User: Which surface of phosphoglycerate mutase from Eubacteriales does this nanobody cover?

Target: MELILIRHGTTQGNLEKRFIGTLDVPLLPQGEELARRVGPTLPRVEHIYRSPLRRCLRTAELLWPGVPMTVVDELRESDFGPFEGKNHEELKDDPLYQAWIGMGEHPDFANMPVGESAQQVTDRVSRGLEKVAADAAARGCARVGVVSHGGALMSLLTKYGRPERAYYGWMCPNCGGFRAELNPDTLELTILEEYEGEKGL

Starting nanobody: QVQLVESGGGLVQPGGSLRLSCAASGFTIRENVMYWVRQAPGKGPEWLSHMDADDGSTKYTDSVKGRFTISRDNAKNTLYLQMNSLKPDDTAVYYCVALFLDVPYFKYWGQGTQVTVSS

Predicted structure:
């Protein structure tokens, strides 16, 4: 079974480089237009699994019009806690932000009490993939769409993506992502194709 | 293919100076926020200084302000930390860290270089 993993379209927070996790912000008009242009370049899918957040709902509607959807709460973006809605210029003198910068990506540094840790996100999105795999298999799907967020997809693919890459190696643009073959026993995702969003048009 | 390689650490007497270098590859340092962070034995990481993207605005933590200077050479894609008036309390592993301001933000750490201040 194939998964078409796509990061939601462009929001104002993306343009302003803001932490947008739990904030339920909409696509920009140009983000909607990007999704409309990208959709025809993607494989057809039989079902969509998506983050509950409206930017993912709207992206999914525009990528694959008329295709049925299932919400998977575990596919939501990281909770950034007190950083939500802010950017580097607004945060650079904040002591919590400076402490967060000093924390490594290593799990032993993940004890900063702001939002979700990297491990918490990885564990949550892993449960999300389990739900997607089980539901899609029960429906007999050969190919499904998965619409989620940058951080959520990077955490998922750091764990399950093959060949392995470091976390940042999984970064993709808005409306970009990956086509992958799912191993139903291991949940490993063998990358078949990468999508560049706007650059791929 | 992002890589950060720190160098220039070593043993120095109190009151001495060292200059650390961080050679970056796989990205352009001028386009990203760059940090120096240190970890002393038995302690958590400590943010020291950063240099903002493009305009190169700098900030320092109070314990190094006036003694340490962050700088960059964009042509060499290299970040520097000039450390003057070194104290035994400055003994640590020093890390170069890139903060990518893509959403979500990511941090990439170099391997570190040891600085030991001892008589």
């Amino acid at each position: 079974m194939e998964l078409i993993l796509i990061r939601h379209g462009t929001t104002q927070g993306n343009l302003e480089k803001r932490f947008i996790g739990t904030l339920d912000v909409p696509l920009l008009p140009q983000g909607e237009e990007l999704a409309r242009r990208v959709g025809p370049t993607l494989p057809r899918v039989e079902h969509i699994y998506r983050s509950p957040l409206r930017r993912c709902l709207r992206t999914a509607e525009l990528l694959w019009p008329g295709v049925p959807m299932t919400v998977v709460d575990e596919l939501r973006e990281s909770d950034f806690g007190p950083f939500e809605g802010k950017n580097h210029e607004e945060l650079k003198d904040d002591p919590l932000y400076q402490a967060w910068i000093g924390m490594g990506e290593h799990p032993d540094f993940a004890n900063m009490p702001v939002g979700e840790s990297a491990q918490q996100v990885t564990d949550r999105v892993s449960r999300g993939l389990e739900k997607v795999a089980a539901d899609a298999a029960a429906r007999g799907c050969a190919r499904v769409g998965v619409v989620s967020h940058g951080g959520a997809l990077m955490s998922l693919l750091t764990k399950y993506g093959r060949p392995e890459r470091a976390y940042y190696g999984w970064m993709c643009p808005n409306c970009g992502g990956f086509r992958a073959e799912l191993n139903p026993d291991t949940l490993e995702l063998t990358i078949l194709e990468e999508y560049e969003g706007e650059k791929g048009l | 293919q992002v890589q950060l390689v720190e160098s220039g650490g070593g043993l120095v007497q109190p009151g001495g100076s060292l200059r650390l270098s961080c050679a970056a590859s796989g990205f352009t340092i001028r386009e990203n926020v760059m940090y120096w962070v240190r970890q002393a034995p038995g302690k958590g990481p400590e943010w020291l200084s950063h240099m903002d993207a493009d305009d190169g605005s700098t900030k320092y933590t109070d314990s190094v302000k006036g003694r340490f200077t962050i700088s960059r050479d964009n042509a060499k894609n290299t970040l520097y930390l000039q450390m003057n008036s070194l104290k035994p309390d400055d003994t640590a592993v020093y890390y170069c860290v890139a903060l990518f301001l893509d959403v979500p933000y990511f941090k990439y750490w170099g391997q570190g270089t040891q600085v030991t201040v001892s008589s």

Model: It covers a patch of helices and loops, including target F19, F80, H88, K92, I101 and G151, along with M154, Y167, Y168 and M171. The binder's CDR3 makes most of the contacts. Numbering runs sequentially along each chain and follows no antibody scheme. The structures and binding effects described here may be plausible, but all are computed rather than measured.

User: What does D52V do in the binder's CDR2?

Model: It is predicted to impair binding severely. Binder D52 forms a salt bridge with target K92, which valine cannot replace. The mutant has no reliable placement on the target, so blaming the lost polar group is an inference. The starting design remains the baseline.

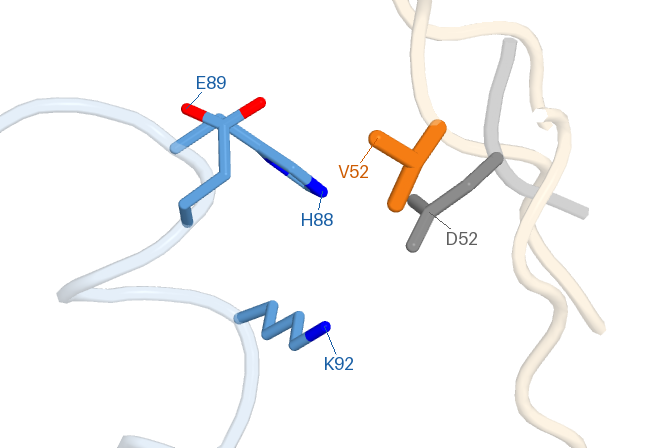
D52V near target H88, E89 and K92, with the old side chain gray, the new one orange and target residues blue. Each close-up shows one of several predicted models, with close polar atoms joined by dashes; the text counts only contacts that most of the models share.

User: And F106V, in CDR3?

Model: The modelled interaction gets much stronger. Phenylalanine lies against target M154, Y167 and M171; valine keeps both methionines and exchanges Y167 for Y168. Binder H50, F100 and L101 also gain contacts with target K92, M171 and K17, respectively. The smaller hydrophobic group may let the loop settle better. This mutant becomes the baseline.

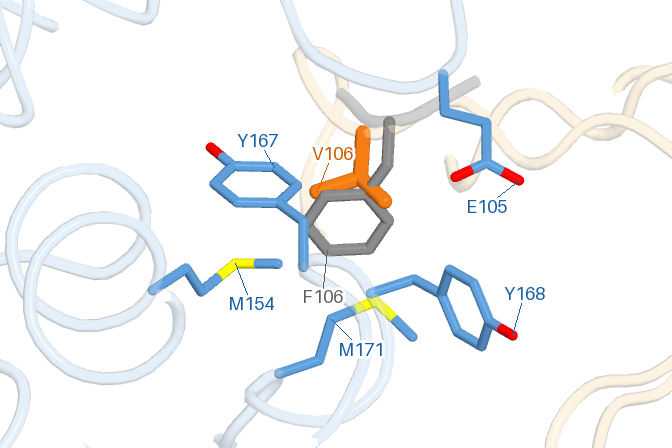
F106V beside target M154, Y167, Y168 and M171.

User: What about reversing the neighbouring charge with K107E?

Model: The predicted effect is strongly negative, and the substitution is dropped. Binder K107 hydrogen-bonds to the backbone of target W100 and M103 and rests against W100 and I101. Glutamate cannot donate such bonds, which may be why no dependable binding arrangement emerges.

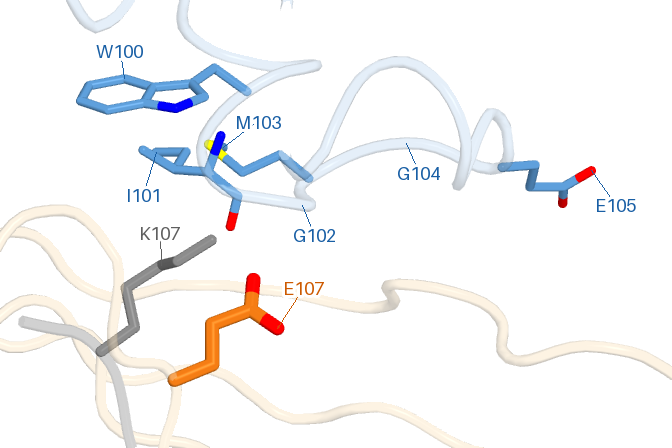
K107E with the target stretch from W100 to E105.

User: How does L101G in CDR3 fare?

Model: It comes out far behind in the prediction. The leucine sits against target K17 and H88, whereas glycine only grazes K17. Binder W47 gains a contact with target I101, but binder V2, H50 and L99 lose theirs with target Y168, K92 and W100. Removing the side chain probably costs packing and loosens the loop. Leucine stays.

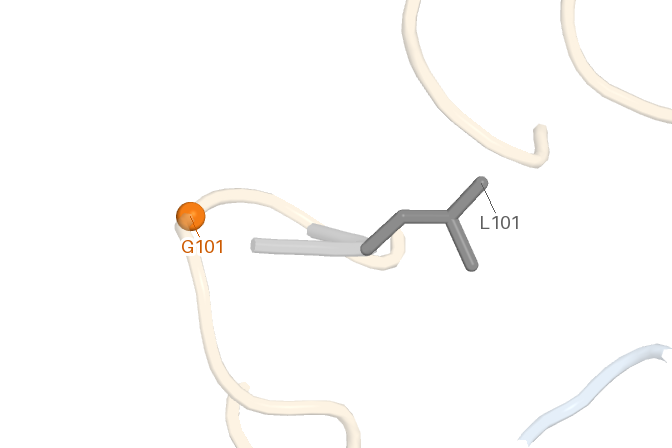
L101G with the old binder overlaid on the new pose, and no target residue near enough to draw.

User: What happens with Y108V, at the end of CDR3?

Model: Predicted binding is essentially unchanged. Valine touches target Y168 as tyrosine does, suggesting that this contact needs no aromatic ring. Binder V103 picks up target M171, while binder H50 loses target K92. The baseline keeps its tyrosine.

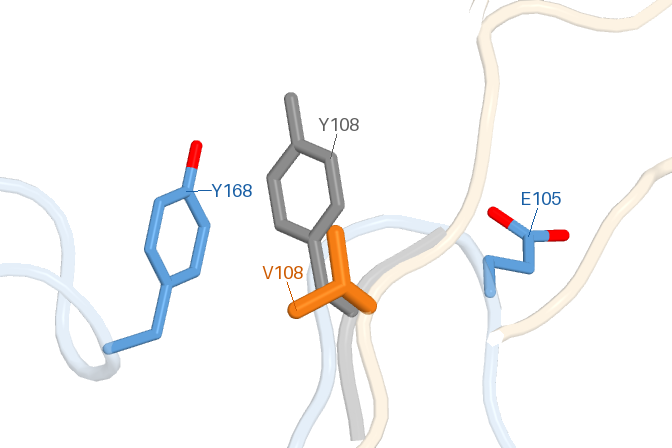
Y108V next to target E105 and Y168.

User: And D52Y?

Model: The modelled interaction gets much weaker. In the baseline, binder D52 hydrogen-bonds to target H88 and pairs with K92, though it lies near the like-charged E89. Tyrosine simply leans on K92. The binder shifts, losing the bond from its K107 to the target M103 backbone and the contact between its W109 and target G104. The ring seems too bulky for this polar spot and is not kept.

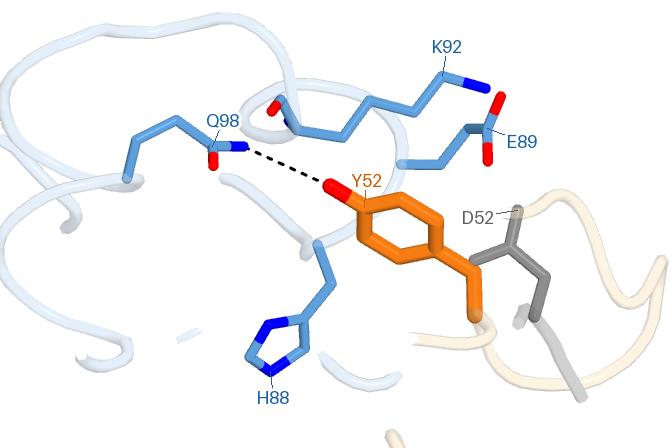
D52Y among target H88, E89, K92 and Q98.

User: What does L101F+Y105F+Y108H do to CDR3?

Model: It is predicted to impair binding greatly, so the baseline stands. Binder F101 retains target K17 and H88, and binder H108 keeps target Y168 while adding a hydrogen bond to E105. Binder Y105 contacts target F19, F80, G150 and G151 and bonds to the G151 backbone; phenylalanine keeps only F19 and adds W100. Binder P45 also loses target G102. Reduced reach at binder position 105 is a plausible cause, but the substitutions are not separated.

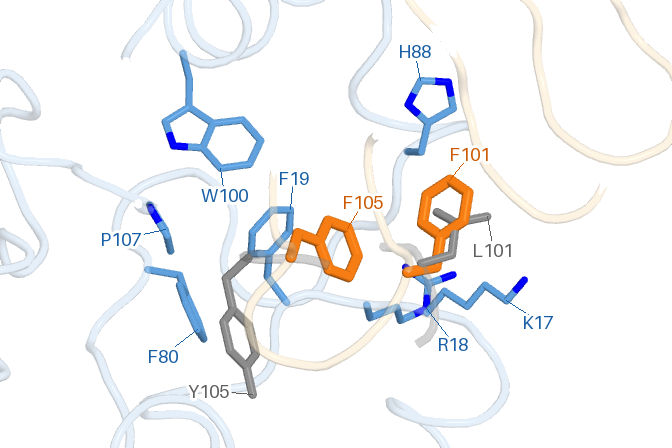
Y105F and L101F with target K17, F19, F80, H88 and W100.

User: How about Y35N+D52S+L101I, one in each CDR?

Model: This mutant comes out ahead in the prediction. Binder N35 touches target I101, as the tyrosine does. Serine gives up the aspartate's bonds to target H88 and K92 and only brushes E89 and K92, but it removes the like charge near E89. The binder's new isoleucine keeps target H88 and loses K17. Framework V37 and W47 gain contacts with target G102 and I101. Less repulsion or closer framework packing may help, though no substitution can be credited alone. All three join F106V in the baseline.

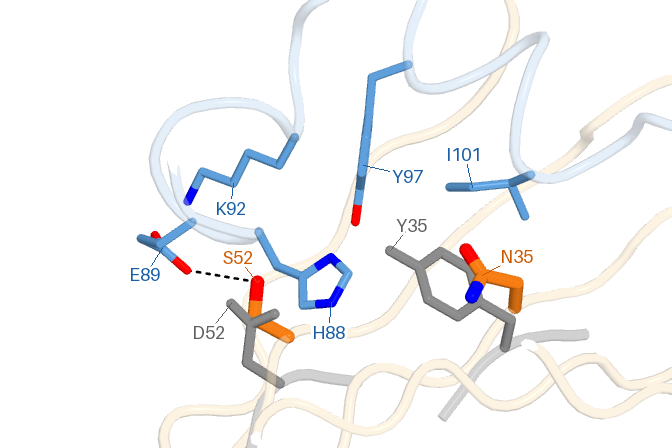
D52S and Y35N with target H88, E89, K92 and I101.

User: What follows from N35Y+P104Q+Y105G?

Model: The predicted effect is sharply negative, and none is retained. Binder Y35 adds a bond to the target I101 backbone. Binder P104 fits against target F19 and H88, with a backbone hydrogen bond to H88, whereas glutamine moves to F80 and G151. Glycine gives up the packing of binder Y105 and hardly meets target F19 and W100. Among other changes, binder D55 approaches the like-charged target E89. Losing both a rigid proline and a large ring may unsettle CDR3.

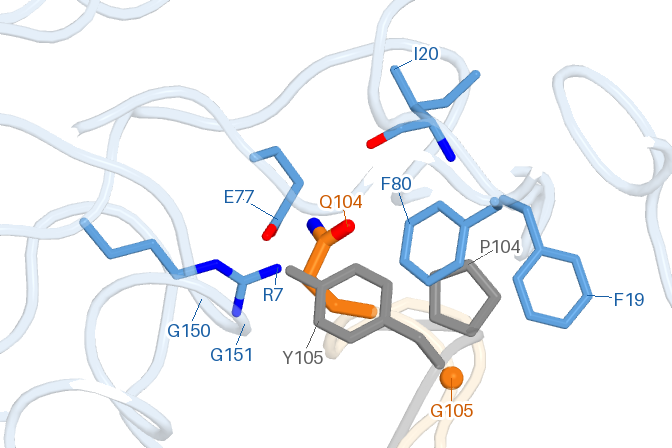
P104Q and Y105G near target F19, F80, G150 and G151, with the old binder overlaid on the new pose.

User: And L99Y+P104D+Y105H, all in CDR3?

Model: It falls far behind in the prediction and is set aside. In the baseline, binder L99 nestles against target H88, W100 and I101, while binder P104 and Y105 share target F19. More polar replacements may suit these surfaces poorly, but the mutant's placement is too uncertain to show new contacts or single out a cause.

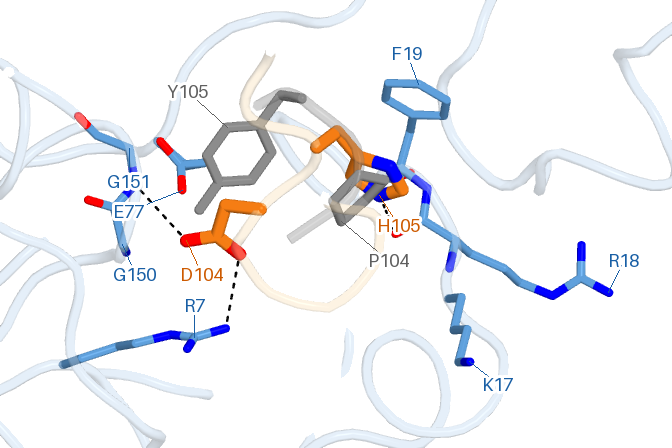
Y105H and P104D with target R7, F19, E77, G150 and G151.

User: What about Y105W alone?

Model: It is predicted to improve binding. Tryptophan keeps the tyrosine's contacts with target F19, F80, G150 and G151 and extends to M154 and Y167. A hydrogen bond to Y167 replaces the one to the G151 backbone. The larger ring probably fills this mostly hydrophobic pocket more fully, and it enters the baseline.

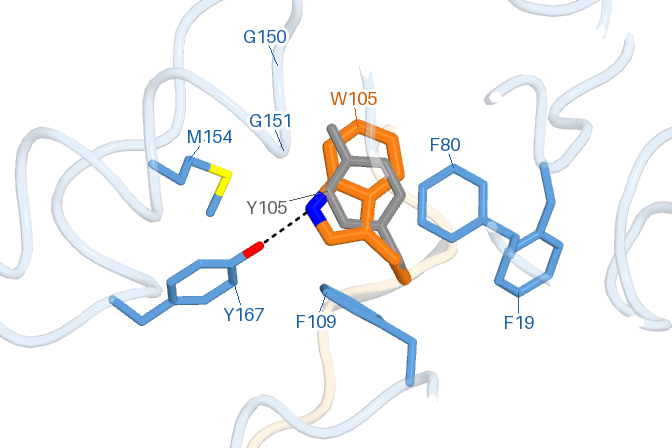
Y105W among target F19, F80, G150, G151, M154 and Y167.

User: How does N35T in CDR1 compare?

Model: The modelled interaction gets weaker, so asparagine stays. Both residues touch target I101, and that contact does not explain the difference. Binder S52 gains a bond to target H88, but binder P104 loses its own, and binder L99 parts from target H88 and W100. The cost may therefore be indirect.

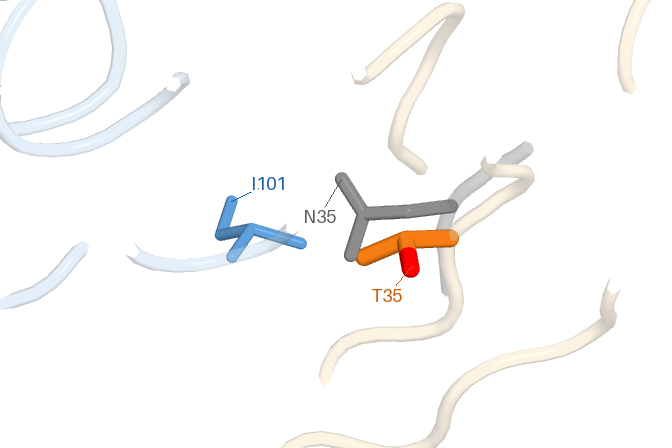
N35T beside target I101.

User: What does S52I do?

Model: The predicted effect is large and negative. In the current baseline, binder S52 hydrogen-bonds to target E89. Isoleucine trades that bond for packing against K92, likely a poor exchange between two charged residues. Serine is kept.

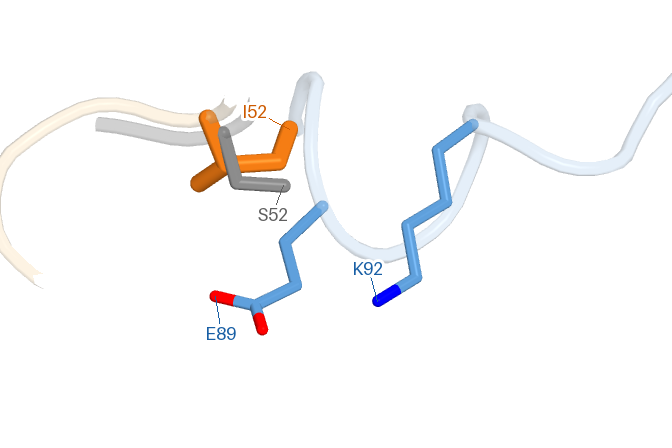
S52I with target E89 and K92.

User: And a positive charge there, S52R?

Model: It is predicted to impair binding heavily, leaving the baseline unchanged. Arginine replaces the serine's hydrogen bond with a salt bridge and packing against target E89, so the contacts alone do not explain the result. Its bulk, or its charge near target K92, may outweigh the pairing.

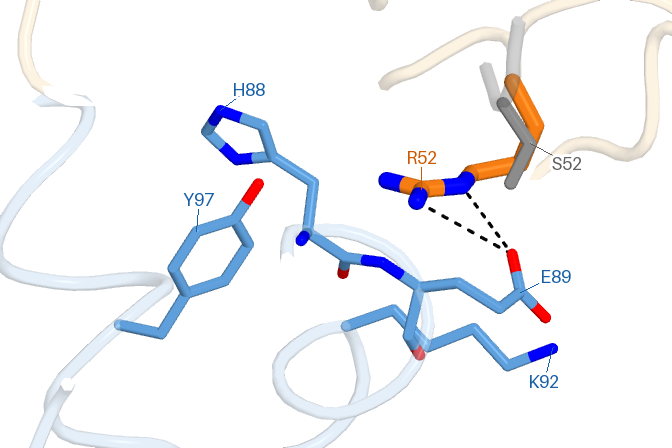
S52R near target H88, E89, K92 and Y97.

User: What about V33I+V97P+D102N, across CDR1 and CDR3?

Model: It comes out far behind in the prediction and is not adopted. Binder I33 keeps the valine's contact with target H88. Binder V97 just skims target I101, and proline makes no lasting contact. Binder D102's salt bridge with target K17 becomes a hydrogen bond. Binder H50 and K59 gain contacts, but binder L99 and P104 lose target H88. The lost charge or a proline-distorted loop base could each contribute.

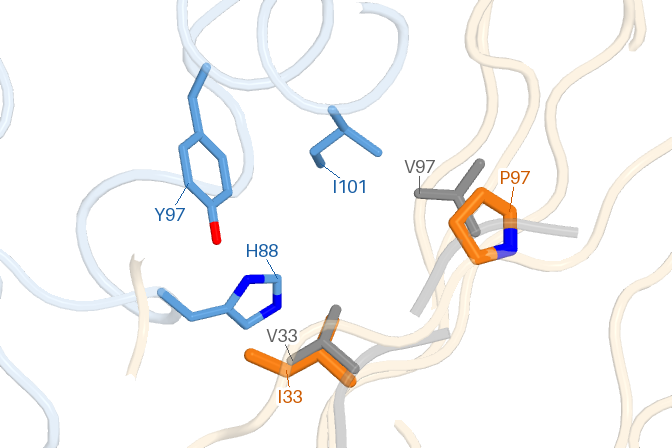
V33I and V97P with target H88, Y97 and I101.

User: Which design is best overall?

Model: The one carrying Y35N+D52S+L101I+Y105W+F106V. It is predicted to bind far better than the start, and its interface is modelled with confidence.

Final nanobody: QVQLVESGGGLVQPGGSLRLSCAASGFTIRENVMNWVRQAPGKGPEWLSHMSADDGSTKYTDSVKGRFTISRDNAKNTLYLQMNSLKPDDTAVYYCVALFIDVPWVKYWGQGTQVTVSS

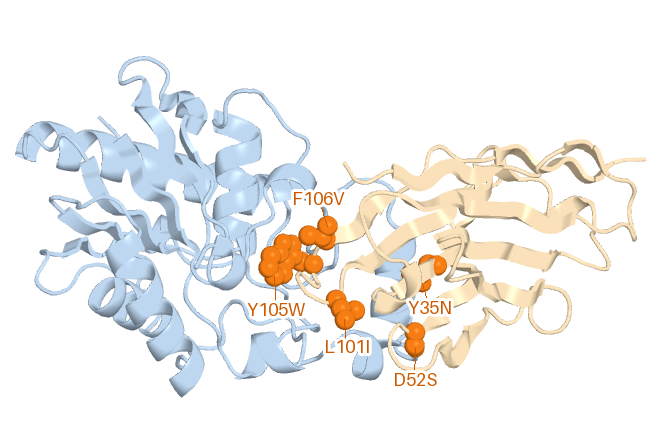
The final complex, with the target pale blue, the binder pale orange and side chains that differ from the start as orange spheres.

User: So what does this target want from a binder?

Model: The predictions favor a CDR3 with a large aromatic at 105, filling the pocket around target F19, F80 and Y167, and a compact hydrophobic residue at 106 against target M154 and M171. They favor an aliphatic side chain at binder 101, lysine at 107 to bond with the target backbone, and a small polar residue at 52 beside target E89 and K92. Binder N35 is preferred to threonine, while 108 tolerates valine. Binder L99, D102 and P104 look worth keeping, though that evidence comes from combined substitutions. Framework V37, P45, W47 and W109 add packing along target Q98 to G104.

In the binder, the predictions disfavor hydrophobic or bulky residues at 52, even one that offers a salt bridge, as well as glycine at 101 and a negative charge at 107.